The target was the bacterial quinol monooxygenase YgiN.

Target sequence: MTNATAPSTRPEGLATMPGPIPFAKQPSEARHDGAIVTGKNREDGREAFYIHIEAKPGRGDGIVQMLRDIYGCVLDEPATGPWLGVRYSERVFGIFESFPNIAGRHAHVAGGGGDIFRDNARMNDILLQPAHVYRLDVLLNKADIGK

Starting nanobody, numbered sequentially along the chain: EVQLVESGGGLVQPGGSLRLSCAASGFTFSDYAMYWVRQAPGKGLEWVAIISRKRSYKYYVDSVKGRFTISRDNAKKSLYLQMNSLRAEDTAVYYCARGKRVVGARRGSWFDFLYRGQGTLVTVSS

All structures and binding outcomes described here were computed, and none has been checked by experiment.

## Variant 1: Arg101Gln

The Arg101Gln substitution in the nanobody's CDR3 was predicted to impair binding severely. Arg101 had rested against the target's Leu75, and with glutamine there the nanobody could not be placed reliably. Arginine offers a long aliphatic stem for a leucine to lie against, as well as a positive charge. Glutamine is shorter and neutral, so either loss may have mattered. The starting design remained the incumbent.

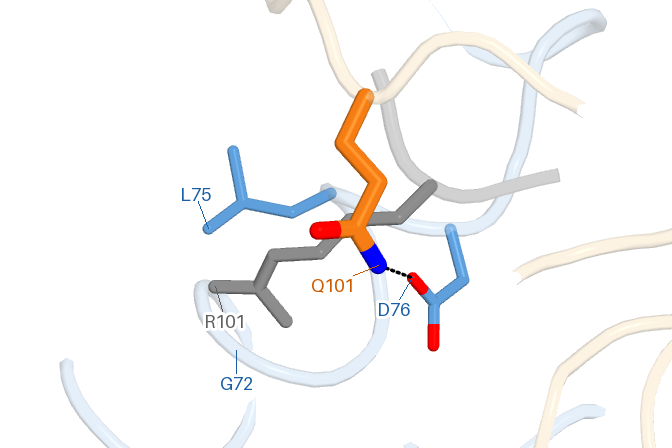
Arg101Gln is shown with the old side chain in gray, the new one in orange, and the target's Gly72, Leu75 and Asp76 in blue. In every panel, a dashed line is a polar contact in that particular model; some don't hold up in repeat predictions, and the text doesn't count them.

## Variant 2: Gly99Asn and Trp110Met

Together, Gly99Asn and Trp110Met in CDR3 were predicted to diminish binding greatly. In the incumbent, Gly99 had only grazed the target's Asp76 and Pro78, while Trp110 lay against its loop residue Ala79. The variant gave no trustworthy complex and was dropped. Asparagine may have crowded a spot suited to glycine, or methionine may have been a poor replacement for the broad indole ring, but the effects could not be separated.

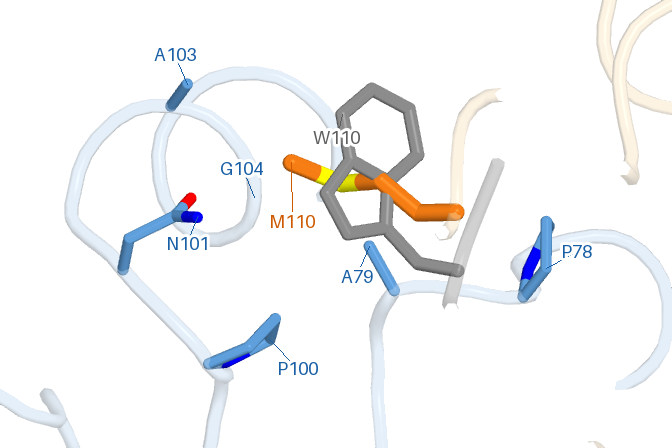
Trp110Met is shown among target residues that include Pro78, Ala79, Pro100 and Asn101.

## Variant 3: Arg106Lys

Predicted binding was essentially unchanged by Arg106Lys in CDR3. The arginine had leaned on the target's Pro78 and hydrogen-bonded to the backbone of Pro78 and Gly81. Lysine kept the interactions with Pro78 and reached the backbone of Thr80 in place of Gly81. This target loop apparently accepted either long, positively charged donor. With nothing gained, the incumbent kept its arginine.

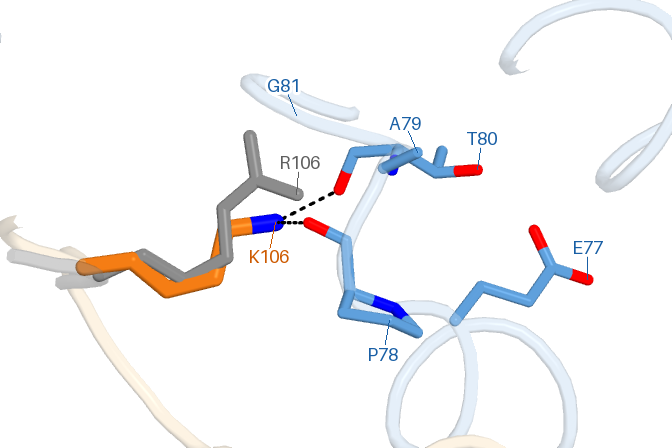
Arg106Lys appears beside the target's Glu77, Pro78, Ala79, Thr80 and Gly81.

## Variant 4: Ser52Met and Tyr57Ser

In CDR2, the combination of Ser52Met and Tyr57Ser was predicted to impair binding sharply. Ser52 had sat against the target's Ala110, and Tyr57 had covered its Val109 and Ala110 while hydrogen-bonding to His106. No dependable arrangement emerged for the variant, which was set aside. Serine has neither the surface nor the reach of tyrosine, which could explain the result, although the bulk of methionine at position 52 may also have contributed.

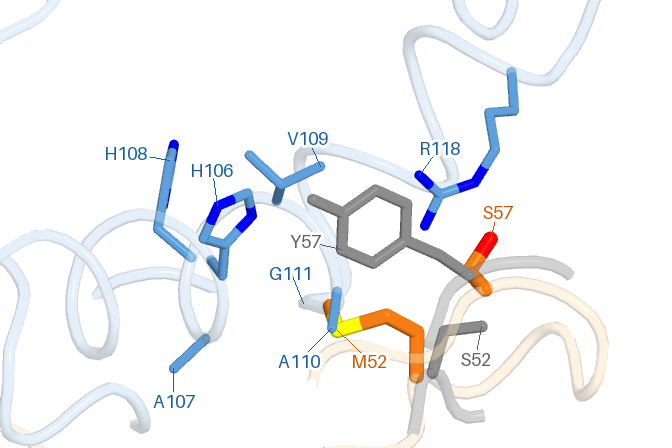
Tyr57Ser and Ser52Met are overlaid on the incumbent's pose, near target residues including His106, Val109, Ala110 and Arg118.

## Variant 5: Tyr57Ile and Val102Tyr

Pairing Tyr57Ile in CDR2 with Val102Tyr in CDR3 was predicted to diminish binding by a wide margin. Isoleucine is hydrophobic but cannot supply the hydrogen bond that Tyr57 had made to the target's His106. Val102 had formed a main-chain hydrogen bond with the backbone of the target's Leu75, which tyrosine could in principle keep unless its ring displaced the loop. Without a credible model of the complex, neither substitution could be singled out, and neither was kept.

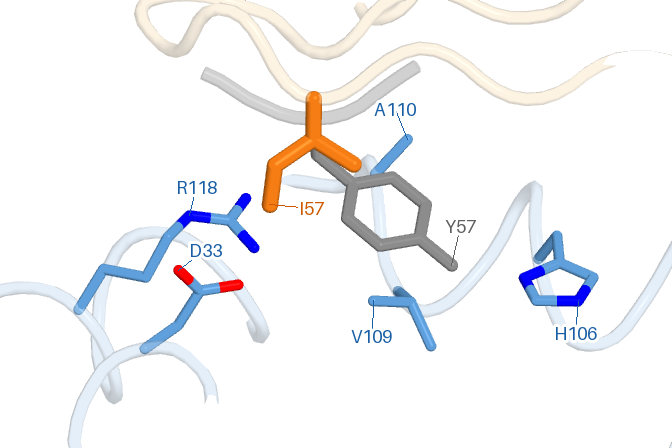
Tyr57Ile is superimposed on the incumbent's pose, with the target's Asp33, His106, Val109, Ala110 and Arg118.

## Variant 6: Tyr35Val

Tyr35Val, in CDR1, was predicted to impair binding. The tyrosine had reached Ala107 on a target helix, whereas valine made no persistent contact and the nanobody adopted a different pose. An alanine projects very little, so the binder probably had to supply the reach, and valine was too short to do so. The incumbent stood.

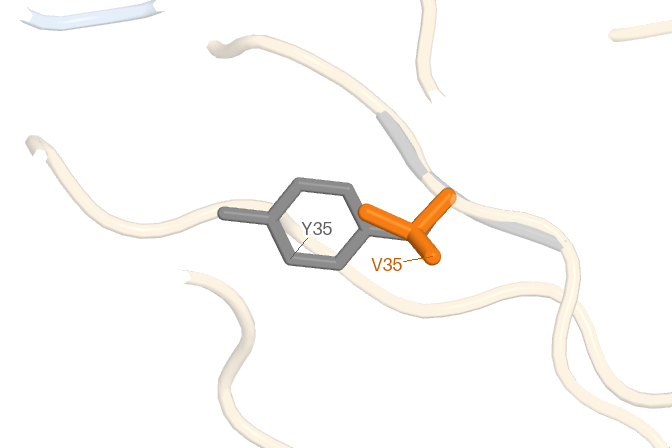
Tyr35Val is shown with the earlier binder laid onto the new pose, where no target residue was near enough to draw.

## Variant 7: Tyr35Ile

At the same position, Tyr35Ile was predicted to diminish binding drastically. Where tyrosine had met the target's Ala107, isoleucine left no convincing complex to inspect. Both branched aliphatic replacements had therefore fared worse than tyrosine, suggesting that hydrophobicity alone was not enough here. The contacts did not reveal why isoleucine cost more than valine, and Tyr35 was retained.

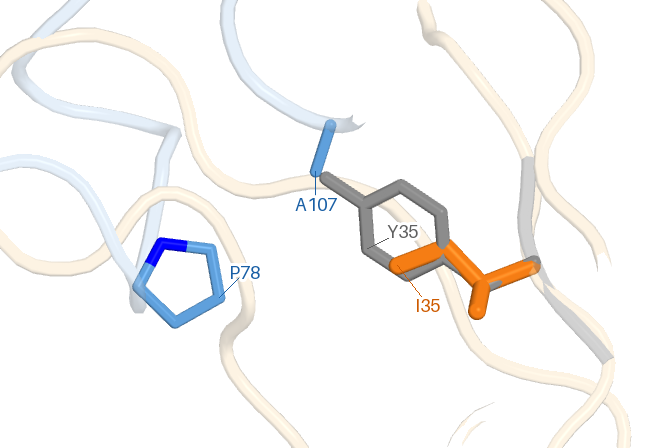
Tyr35Ile is placed on the incumbent's pose beside the target's Pro78 and Ala107.

## Variant 8: Ser52Asn

The CDR2 substitution Ser52Asn was predicted to improve binding. Asparagine preserved serine's contact with the target's Ala110 and added a hydrogen bond to its Asp115. The amide extends farther than a serine hydroxyl and is a good donor for a carboxylate, so the new bond was the likely source of the gain. This variant became the incumbent.

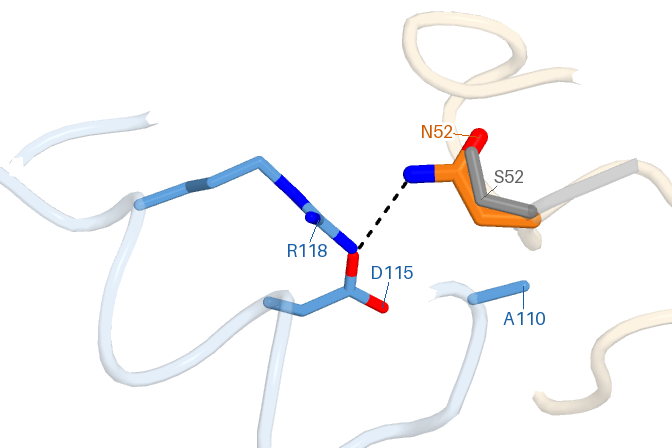
Ser52Asn is shown with the target's Ala110, Asp115 and Arg118.

## Variant 9: Ile50Thr and Arg55Tyr

Introduced together into CDR2, Ile50Thr and Arg55Tyr were predicted to diminish binding. Ile50 had nestled against the target's His106 and Ala107, but threonine only skimmed those residues and Ala110. Position 55 had no lasting contact as either arginine or tyrosine.

The pose also shifted. The binder's Trp47 lost the target's Gly104 and Ala107, and its Tyr59 lost Ala103, while its Arg106 and Trp110 gained packing against the target's Pro78. The smaller, more polar threonine plausibly loosened the fit along the helix, though a contribution from Arg55Tyr could not be excluded. Both were discarded.

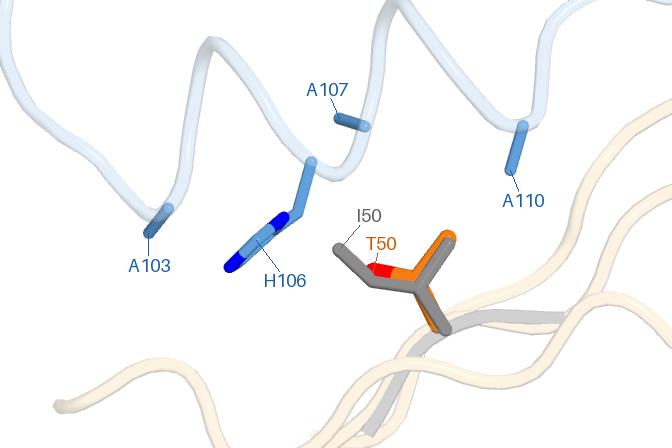
Ile50Thr is drawn with the target's Ala103, His106, Ala107 and Ala110.

## Variant 10: Arg53Asn and Arg107Leu

A variant carrying Arg53Asn in CDR2 and Arg107Leu in CDR3 was predicted to have impaired binding. Arg53 had lain against the target's Asp115 and formed a salt bridge with it, while the neutral asparagine held no steady contact. Arg107 had merely brushed the target's Gly146, and leucine instead settled against its Tyr71 in a different overall pose. Losing the charge pair may have outweighed the new hydrophobic contact, but neither substitution was tested alone. The incumbent was unchanged.

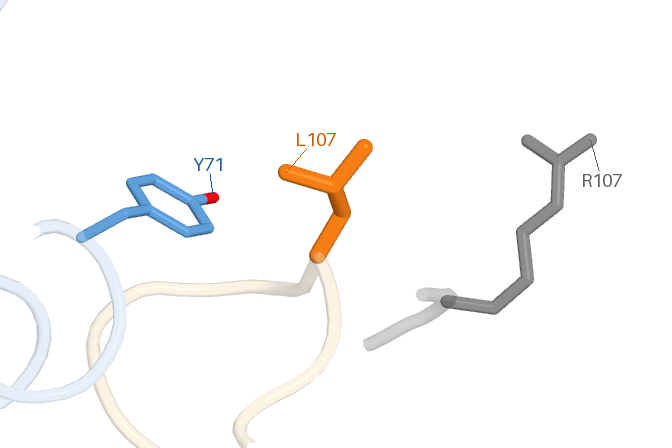
Arg107Leu is shown near the target's Tyr71, with the earlier binder laid onto the new pose.

## Variant 11: Val102Thr

Val102Thr, in CDR3, was predicted to boost binding. Threonine maintained valine's backbone hydrogen bond with the target's Leu75, and elsewhere the binder's framework Trp47 picked up a contact with the target's Pro78. Threonine has valine's branched shape with a hydroxyl in place of a methyl, so it may have preserved the loop geometry while suiting the solvent better. The local contacts themselves did not explain the gain. Thr102 joined Asn52 in the new incumbent.

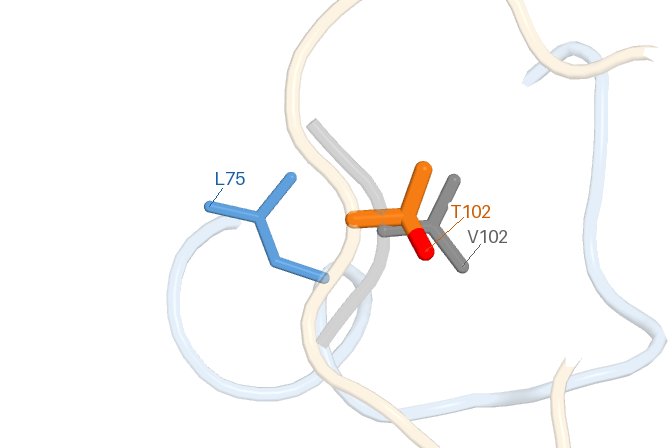
Val102Thr appears next to the target's Leu75.

## Variant 12: Asn52Ser and Trp110Leu

The CDR2 reversion Asn52Ser, combined with Trp110Leu in CDR3, was predicted to impair binding. Serine still touched the target's Ala110 but gave up the hydrogen bond to Asp115. Leucine lay against the target's Pro78, whereas tryptophan had covered Ala79, and the binder's Ser56 gained a hydrogen bond to the target's Arg118. Since asparagine alone had outperformed serine earlier, the reversion probably accounted for some of the decline. The effect of leucine remained unresolved, and the incumbent was kept.

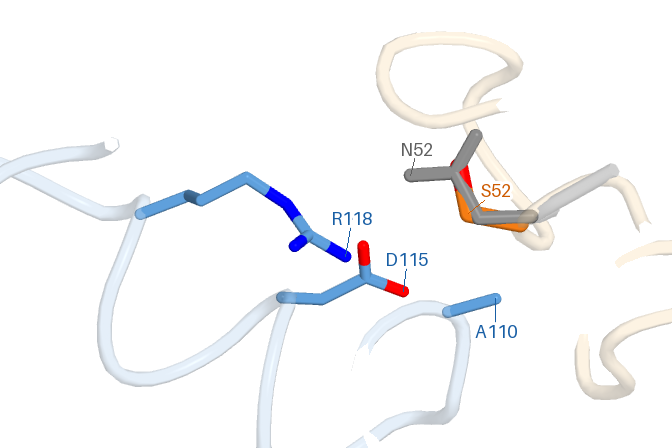
Asn52Ser is shown with the target's Ala110, Asp115 and Arg118.

## Variant 13: Arg107Ser

In CDR3, Arg107Ser was predicted to diminish binding steeply. The incumbent's Arg107 had made only a glancing contact with the target's Ile145, yet the serine variant could not be positioned with any certainty. So marginal a contact did not account for so large an effect. The variant was not taken forward.

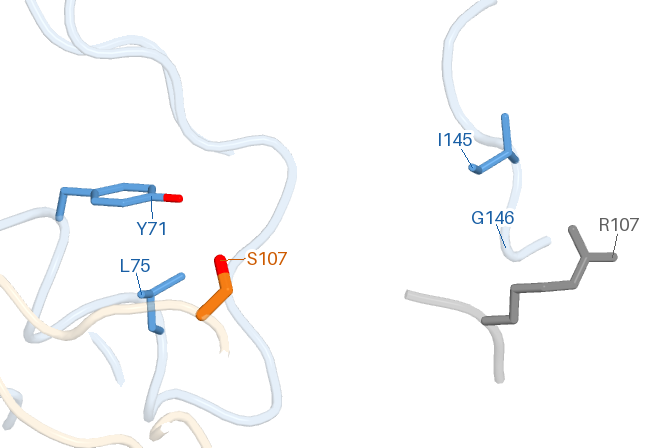
Arg107Ser is overlaid on the incumbent's pose, with the target's Tyr71, Leu75, Ile145 and Gly146.

## Variant 14: Arg55Gly and Arg107Ser

Arg55Gly in CDR2 and Arg107Ser in CDR3 were jointly predicted to improve binding. Position 55 had no stable contact before or after, and Ser107 lost arginine's faint touch on the target's Ile145 without replacing it.

Only Arg55Gly distinguished this variant from the previous one, so glycine made the difference when Ser107 was present, although it was never tried alone. It may have allowed CDR2 a more comfortable turn, but the contacts offered no explanation. Both substitutions passed into the incumbent.

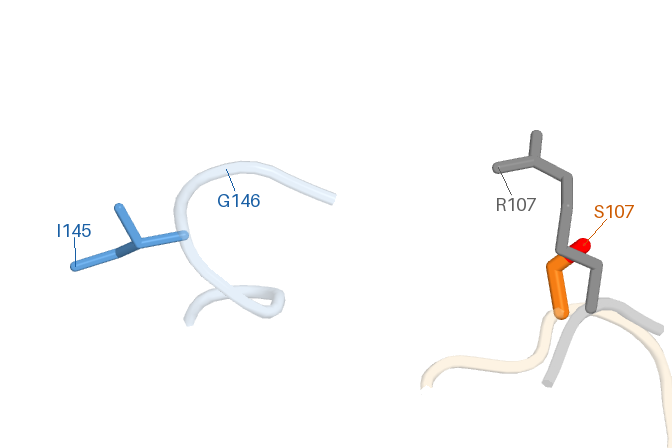
Arg107Ser is drawn with the target's Ile145 and Gly146.

## Variant 15: Ser56Asn

The Ser56Asn substitution in CDR2 was predicted to impair binding heavily. Serine had no consistent target contact in the incumbent, and asparagine only just reached the target's Arg118. Elsewhere, the binder's Tyr35 and Trp47 came away from the target's Pro78. Its Arg101 also lost a hydrogen bond to the backbone of the target's Gly72, while its Arg53 gained one to the backbone of Gly112. A change in CDR2 may have spread across the interface, although the contact at position 56 did not show how. Ser56 stayed.

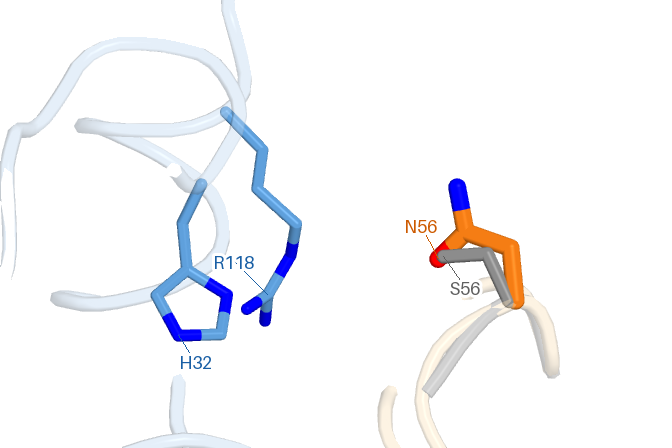
Ser56Asn is shown with the target's His32 and Arg118.

## The final design and the target's preferences

The best design overall was variant 14, carrying Ser52Asn, Arg55Gly, Val102Thr and Arg107Ser. Together these substitutions were predicted to boost binding greatly over the start, and the interface was modelled with confidence.

Final sequence: EVQLVESGGGLVQPGGSLRLSCAASGFTFSDYAMYWVRQAPGKGLEWVAIINRKGSYKYYVDSVKGRFTISRDNAKKSLYLQMNSLRAEDTAVYYCARGKRTVGARSGSWFDFLYRGQGTLVTVSS

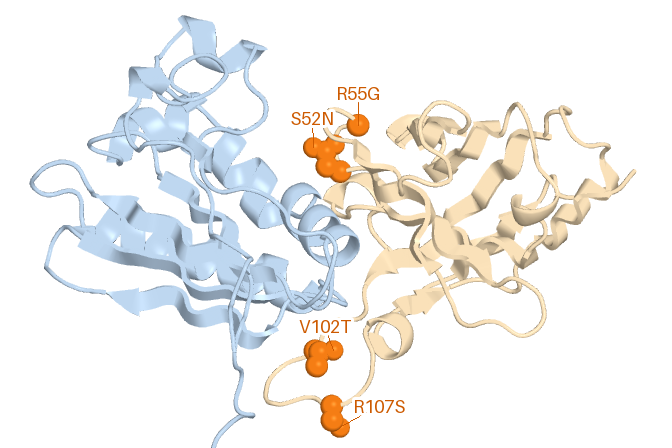
The whole final complex is shown with the target in pale blue, the binder in pale orange, and the side chains that differ from the start as orange spheres.

The predictions favored large aromatic and hydrophobic side chains over the target's alanine-rich helical surface from Ala103 to Ala110. The binder supplied Tyr35, Trp47, Ile50, Tyr57 and Tyr59, with Tyr57 also hydrogen-bonding to the target's His106. Beside this patch, the target's Asp115 was best served by an amide donor at binder position 52, next to the salt bridge from Arg53.

Along the target's stretch from Gly72 to Ala79, the models favored long cationic side chains and backbone hydrogen bonds. In the final complex, the binder's Arg101 lay against Leu75, paired with Asp76 and bonded to the backbone of Gly72. Position 102 held the backbone of the target's Leu75, with threonine preferred to valine, and either arginine or lysine at position 106 could engage the backbone around Pro78. The binder's Tyr32 covered Asp76, its Trp110 covered Ala79, and its Tyr35, Trp47, Phe113 and Leu114 gathered around Pro78.

The predictions argued against valine or isoleucine at binder position 35, glutamine at 101 and asparagine at 56. Smaller side chains at 50, 53, 57 and 110 also looked unfavorable, though that evidence came only from paired substitutions. At the edge of the interface, serine at 107 was favored only alongside glycine at 55.